# Nanobody replacements against 5-carboxymethyl-2-hydroxymuconate isomerase

The target, 5-carboxymethyl-2-hydroxymuconate isomerase from Silvimonas: MPNVTLQYTANLAHQFDPAALLARVHQAFADTGEFAMADVKGRAFQIDTFQVGLNEAPEKSFVHVTVATMTTRSAELKQRLGKAIVAVLQDTFRSQFDEITCQLRVEIVPIDPAFYFAG

The starting nanobody, numbered sequentially along its chain: QVQLVESVGGLVQPGDSLRLSCAASGPDFDSYSMAWFRQVPGKEREFVSHINKGGRTYYADSVEGRFTISRDSAKRTVYLQMNTLAPEDTAAYYCAARAPGGVLIRPPENYDSWGQGTLVTVSS

Folding the sequences together gives this model.
């Protein structure tokens, strides 16, 4: 059920391995002990058309992880998970990319159980 | 830890092609990501290409379209096919390997195992 979406700007496409990053993010879910890991599904999208603010400098980039999870999950769990995922992004990118050129963001969004259907 | 041995490089003319190979020994070849780097004396090692364990490939801008990285699990070997060689491609070429979990592909410090390097010279 948790849906993990990794989006990254195309100017990062030859800088990192998205499959390896998804594996690290999925490990953060496993480390909580709160998820059946077969239900955690990650996907990555390269963003070919993007803009950061009003600056069109070609080095501006971002990595955005969106976690969609049920509204029934506690705020404490979501806070712990979000901070863990931010730490994964920071541990990955900050050695080569600073905050000015590469923004790292994590967003947790709600899923209403009444409108989530499994096949 | 995997041990890596590159093929013999060579002296070639501009426009020529050359294929390098890197034989890996040790356990778990299929779980490693593999890369090629190159180094001109007096400069830092420069990323050339990377192939992850699933076969997805990545290239430095300066070589994309001219170089192709590939891997062969049965032979436990990584290749670098270098086409349309130019004098600026002259360097010592190094094969590198990384255990699973590494995410950034360009910094040389992210690679655990290295070959001894092989010289490729493209004459002017």
């Amino acid at each position: 059920m948790p849906n993990v979406t990794l989006q990254y700007t195309a100017n990062l496409a030859h800088q990192f391995d998205p499959a390896a990053l998804l594996a690290r993010v999925h490990q953060a879910f496993a480390d909580t002990g709160e998820f059946a890991m077969a239900d955690v599904k990650g996907r990555a999208f390269q963003i070919d058309t993007f803009q950061v603010g009003l600056n069109e400098a070609p080095e501006k980039s971002f990595v955005h992880v969106t976690v969609a999870t049920m509204t029934t999950r506690s705020a404490e769990l979501k806070q712990r998970l979000g901070k863990a995922i931010v730490a994964v992004l920071q541990d990955t990118f900050r050695s080569q990319f600073d905050e000015i050129t590469c923004q790292l963001r994590v967003e947790i969004v709600p899923i209403d159980p009444a409108f989530y259907f499994a096949g | 830890q995997v041990q890596l041995v590159e093929s013999v490089g060579g002296l070639v003319q501009p426009g020529d092609s050359l294929r390098l190979s890197c034989a890996a020994s040790g356990p778990d070849f299929d779980s490693y990501s593999m890369a090629w780097f190159r180094q001109v004396p007096g400069k830092e090692r420069e990323f050339v290409s990377h192939i992850n364990k699933g076969g997805r490939t990545y290239y430095a801008d300066s070589v994309e379209g001219r170089f192709t990285i590939s891997r062969d699990s049965a032979k436990r070997t990584v290749y670098l096919q270098m086409n349309t060689l130019a004098p600026e491609d002259t360097a010592a070429y190094y094969c590198a390997a990384r255990a699973p979990g590494g995410v950034l592909i360009r910094p040389p410090e992210n690679y655990d195992s290295w070959g001894q390097g092989t010289l490729v010279t493209v004459s002017s």

All structures and binding outcomes here were predicted by computation, and none was measured.

## Val103Gly+Leu104Trp

In the nanobody's CDR3, Val103 lay against target Phe16, Ala20, Leu21 and Thr92 and shared a backbone hydrogen bond with Asp17. Its neighbor Leu104 touched target Thr92, Phe93 and Gln96. Replacing both gave a large predicted loss against the starting baseline. No reliable binding pose emerged. Lost packing or added bulk could each have been responsible.

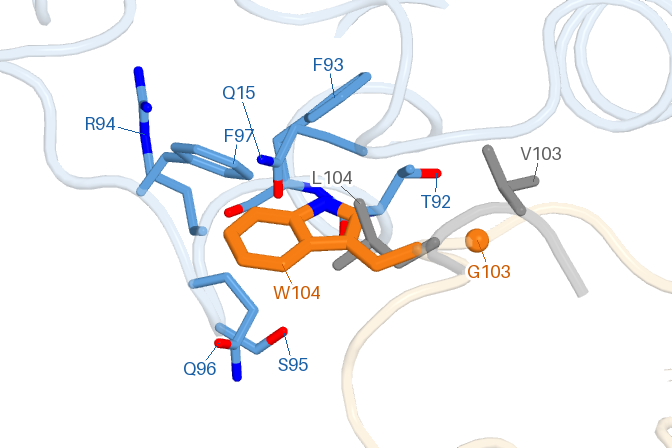
Val103Gly+Leu104Trp laid onto the earlier pose near target Thr92, Phe93 and Gln96, with old side chains gray, new ones orange and target residues blue. The close-ups each come from a single predicted structure, whose polar contacts are dashed; a bond that most other predictions lack is treated as absent in the text.

## Tyr58Val+Val103Tyr

Tyr58 in CDR2 touched target His14 and hydrogen-bonded to Asp17, while binder Val103 occupied the patch around target Leu21. The pair was predicted to be harmful. Val58 kept only the His14 contact, and Tyr103 merely grazed target Arg24, Asp91 and Thr92, perhaps too large for valine's place. New hydrogen bonds from binder Arg56 to the target backbone did not compensate.

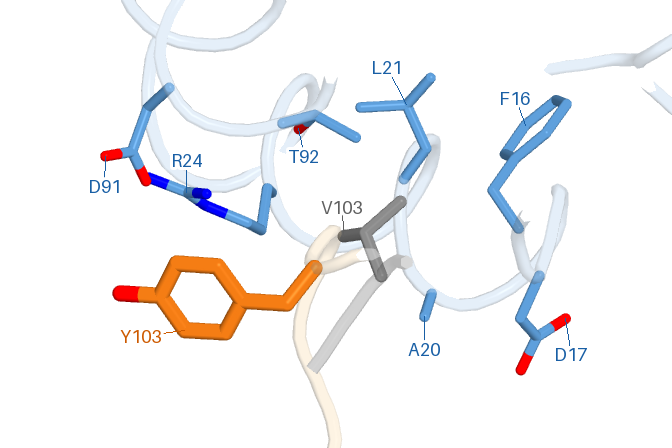
Val103Tyr beside target Leu21, Arg24, Asp91 and Thr92.

## Tyr59Asp+Leu104Phe

The backbone of CDR2 Tyr59 hydrogen-bonded to target His14, and binder Leu104 rested on target Thr92, Phe93 and Gln96. A large predicted loss followed. The nanobody could not be placed with confidence, so the effects of the new charge and the larger ring remained unresolved.

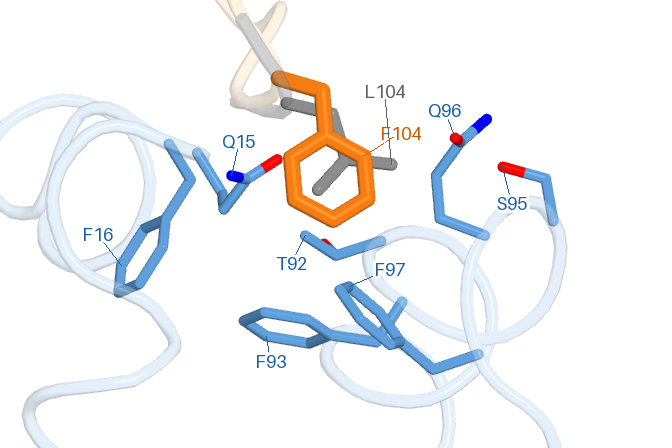
Leu104Phe beside target Thr92, Phe93 and Gln96.

## Tyr58Trp

This design changed only Tyr58, the partner of target His14 and Asp17. It brought a large predicted gain and became the baseline. Trp58 packed against target His14, Phe16 and Asp17 and hydrogen-bonded to the backbone of Ala13 and Phe16, while binder Arg56 reached target Pro18. The indole probably suited this loop by combining a broad surface with a hydrogen-bond donor.

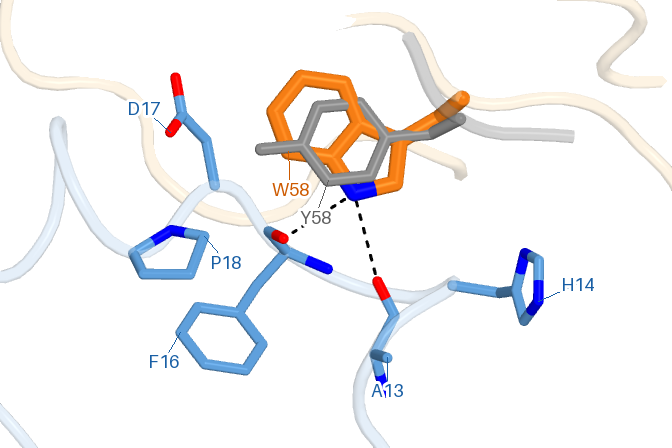
Tyr58Trp beside target Ala13, His14, Phe16 and Asp17.

## Gly54Tyr+Gly101Arg

Gly54 in CDR2 had no stable target contact, whereas the backbone of Gly101 in CDR3 hydrogen-bonded to target Arg24. Together, the replacements were predicted to be very harmful. No dependable pose was found. Glycine permits tight turns and close approaches, which either new side chain might have prevented.

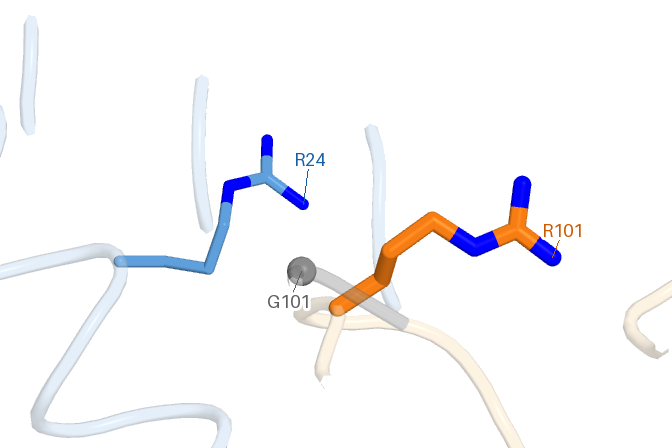
Gly101Arg from the paired design, laid onto the earlier pose near target Arg24.

## Gly101Arg

Gly101, with its backbone bond to target Arg24, was next replaced alone. The predicted loss was again large, and the pose again uncertain, so this replacement sufficed without Gly54Tyr. Arginine may have distorted the loop or been repelled by the positive charge of Arg24.

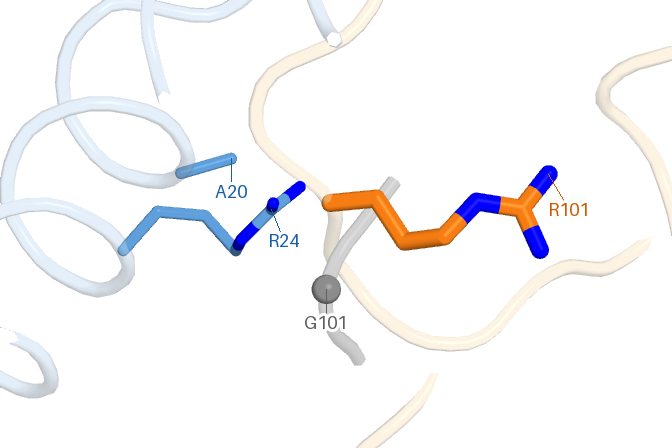
Gly101Arg laid onto the earlier pose near target Ala20 and Arg24.

## Glu109Gln

Glu109 in CDR3 only brushed target Gln96. Removing its charge was predicted to be harmless but offered no gain, so the baseline stood. Gln109 made the same faint contact, suggesting that charge mattered little at this edge.

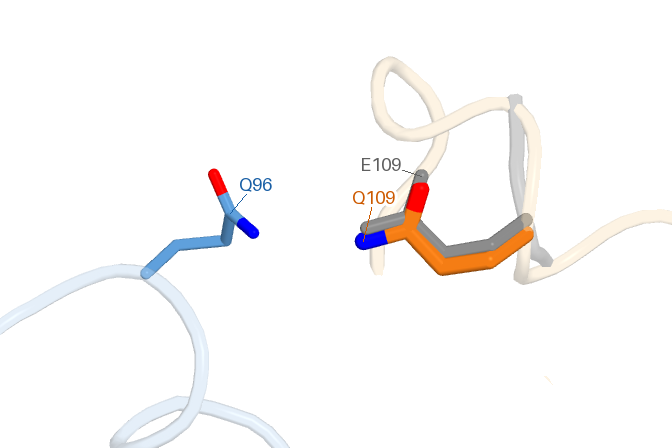
Glu109Gln beside target Gln96.

## Tyr32Arg

Tyr32 in CDR1 made no lasting contact with the target. Arginine there gave a predicted gain and was carried forward. Arg32 did not engage the target either, but binder Arg98 now packed against target Asp17 and formed a salt bridge with it. The benefit was presumably indirect, and the contacts did not establish its cause.

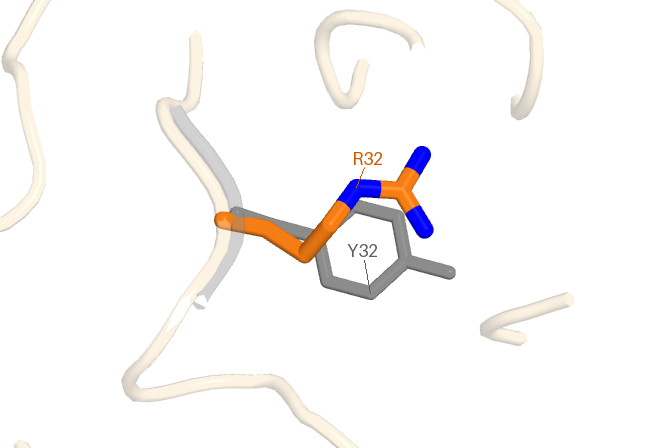
Tyr32Arg, with no target residue near enough to draw.

## Leu104Arg

Leu104 lay against target Thr92, Phe93 and Gln96, where a helix gave way to a loop. Arginine was predicted to be very harmful. The nanobody adopted a different pose, with Arg104 hydrogen-bonding to target Gln15 and Gln96 and touching Phe97. A long, charged side chain apparently could not substitute for leucine's compact hydrophobic packing.

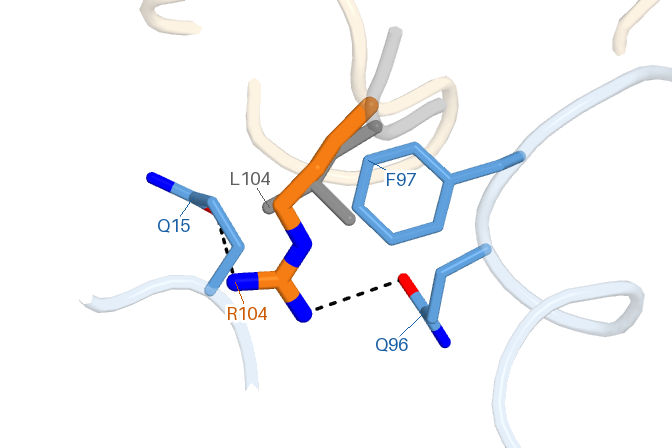
Leu104Arg near target Gln15, Gln96 and Phe97, with the old binder laid onto the new pose.

## Val103Ala

Val103 fitted among target Phe16, Ala20, Leu21 and Thr92. Shortening it produced a predicted loss. Ala103 retained the backbone bond to target Asp17 but no longer reached Phe16 or Thr92, and binder Arg98 lost its packing on Asp17. A methyl group probably left this hydrophobic patch underfilled.

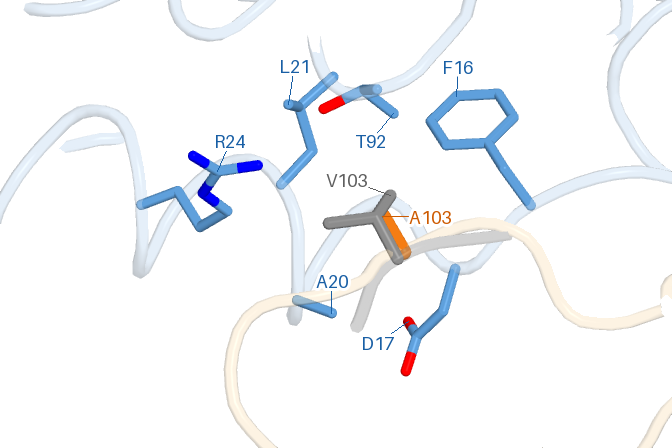
Val103Ala among target Phe16, Ala20, Leu21 and Thr92.

## Trp58Val

Trp58 covered target His14 and Asp17 and bonded to the backbone of Ala13 and Phe16. Valine was predicted to be harmful. It touched only His14, although binder Arg56 picked up a bond to target Ala13 and binder Ile105 reached target Asp17. The likely cost was the indole's surface and hydrogen bonding.

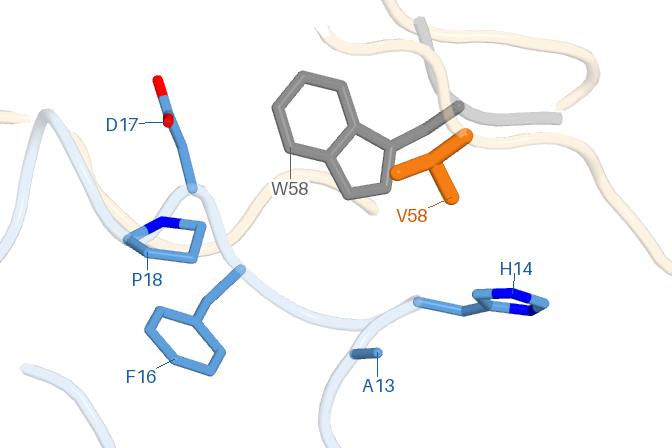
Trp58Val beside target Ala13, His14, Phe16 and Asp17.

## Ser33Gly+Gly102Ala

Ser33 in CDR1 lightly touched target Asp17, and Gly102 in CDR3 skimmed target Ala20. The pair was predicted to be helpful, and both replacements joined the baseline. Gly33 had no stable contact, while Ala102 still only skimmed Ala20. These contacts did not explain the gain, and neither replacement could be credited alone.

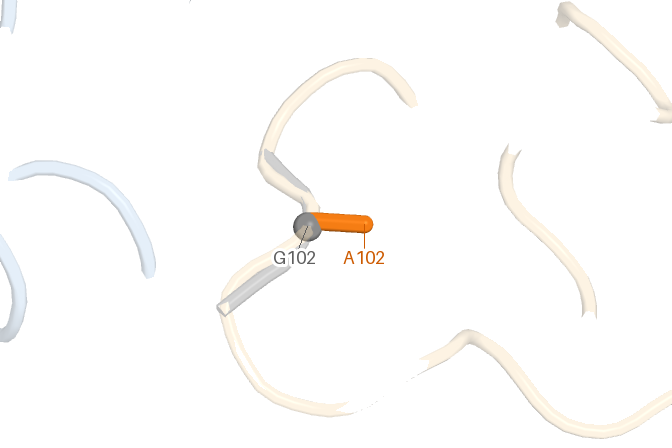
Gly102Ala, with no target residue close enough to show.

## Asn52Val+Val103Ile

Asn52 in CDR2 packed against and hydrogen-bonded to target Asp17, while binder Val103 filled the patch around target Leu21. This design showed a predicted loss. Val52 lost the hydrogen bond and scarcely reached Asp17, whereas Ile103 kept valine's contacts and added target Arg24. The missing polar bond was a plausible cause, but so was crowding by isoleucine.

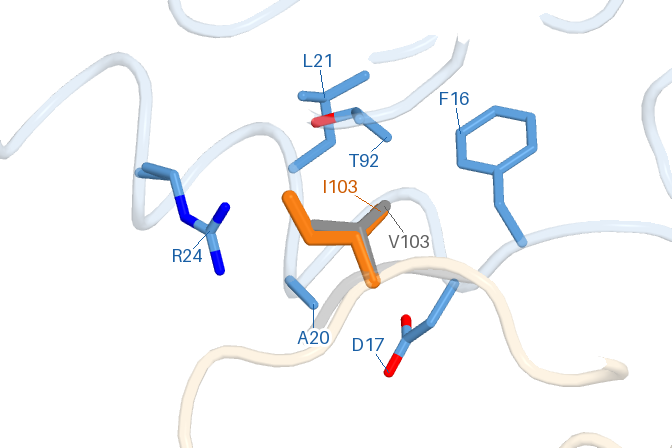
Val103Ile among target Phe16, Leu21, Arg24 and Thr92.

## Arg106Ala

Arg106 in CDR3 leaned on target His14 and hydrogen-bonded to its backbone. Truncation was predicted to be harmful. Ala106 made no persistent target contact, suggesting that arginine's reach and donor groups had helped hold this loop.

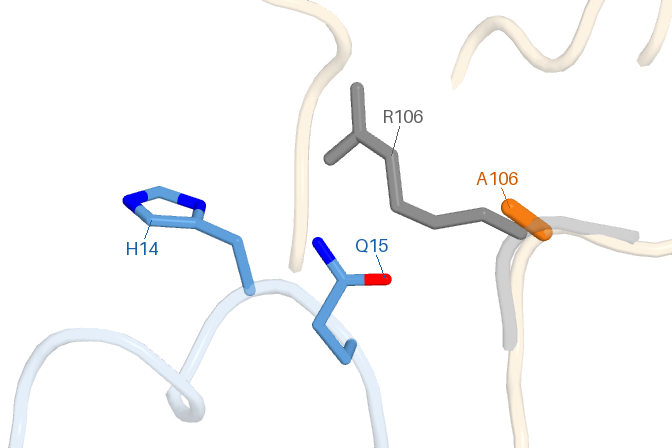
Arg106Ala beside target His14 and Gln15.

## Ile105Trp

Ile105 in CDR3 paired its backbone with that of target Gln15 and packed against Phe16. Tryptophan led to a large predicted loss. It touched the target from His14 through Asp17 and bonded to the Phe16 backbone, but the Gln15 pairing disappeared, and binder Trp58 lost its packing on His14. The ring's bulk probably disturbed a close fit that broader contact could not replace.

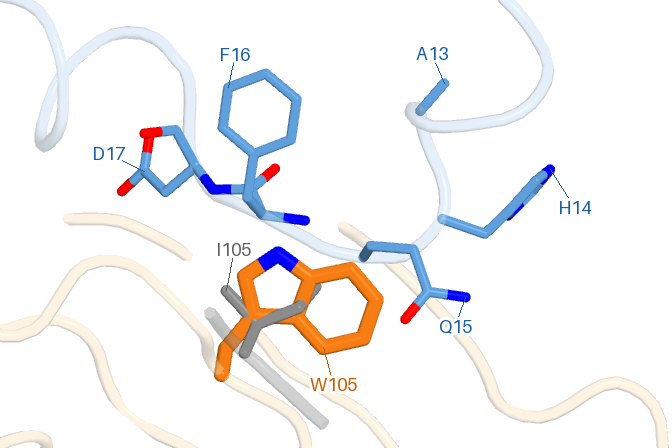
Ile105Trp beside target His14, Gln15, Phe16 and Asp17.

## Arg98Asn

Arg98 in CDR3 lay against target Asp17 in a salt bridge. Asparagine left predicted binding essentially unchanged, and the baseline kept arginine. Asn98 had no stable target contact. The bridge therefore seemed dispensable, which made it a doubtful explanation for the earlier gain from Tyr32Arg.

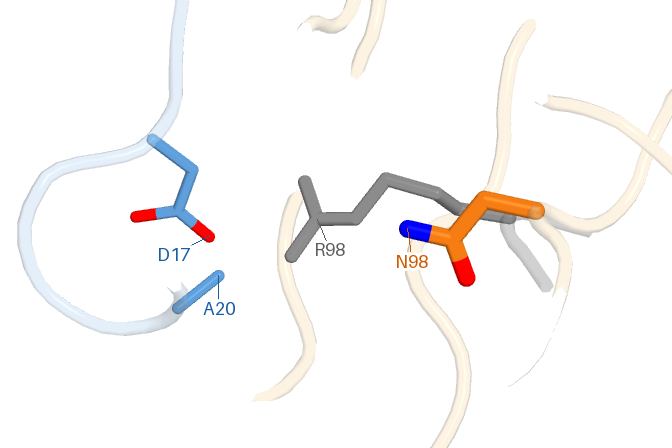
Arg98Asn near target Asp17 and Ala20.

## Val103Leu

Val103, seated on target Phe16, Ala20, Leu21 and Thr92, was lengthened to leucine. The result was a large predicted loss. Leu103 kept the backbone bond to target Asp17 but exchanged contact with Phe16 for Arg24. Since both smaller and larger residues had fared poorly, the patch appeared to favor valine's particular size and branching.

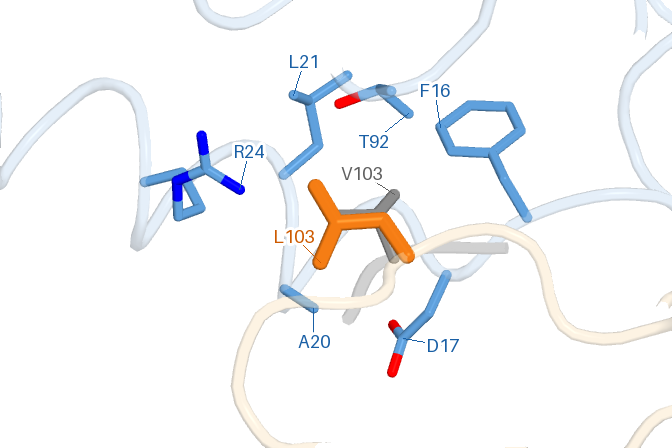
Val103Leu among target Phe16, Leu21, Arg24 and Thr92.

## Tyr32Arg+Ser33Gly+Tyr58Trp+Gly102Ala

The best design overall combined these replacements: QVQLVESVGGLVQPGDSLRLSCAASGPDFDSRGMAWFRQVPGKEREFVSHINKGGRTWYADSVEGRFTISRDSAKRTVYLQMNTLAPEDTAAYYCAARAPGAVLIRPPENYDSWGQGTLVTVSS

It showed a large predicted gain over the starting nanobody, and its interface was modeled with confidence.

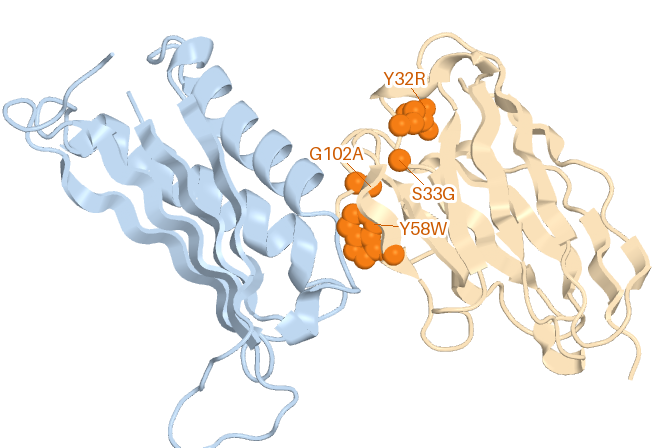
The whole final complex, with the target pale blue, the nanobody pale orange and side chains that differ from the start as orange spheres.

## What this target wants from a binder

The predictions favored a binder that gripped the target from Ala13 to Asp17 with both packing and hydrogen bonds. Tryptophan was the best residue tried at binder position 58, probably for its broad ring and donor group. Binder Ile105 supplied backbone pairing with target Gln15, and the long, polar Arg106 reached target His14. Binder Asn52 offered a hydrogen bond to target Asp17, though it was never replaced alone.

Against the target's helices, the predictions favored modest aliphatic side chains: valine at binder position 103 and leucine at 104. They also favored keeping binder Gly101 beside target Arg24. Binder Arg32 and the Gly33 and Ala102 pair helped for unclear reasons, while the charges at 98 and 109 mattered little.

The changes to avoid in the binder were shrinking Trp58 or Arg106, resizing Val103, placing arginine at 101 or 104, and putting tryptophan at 105. In these models, extra contacts did not pay when they came at the expense of CDR3's existing fit.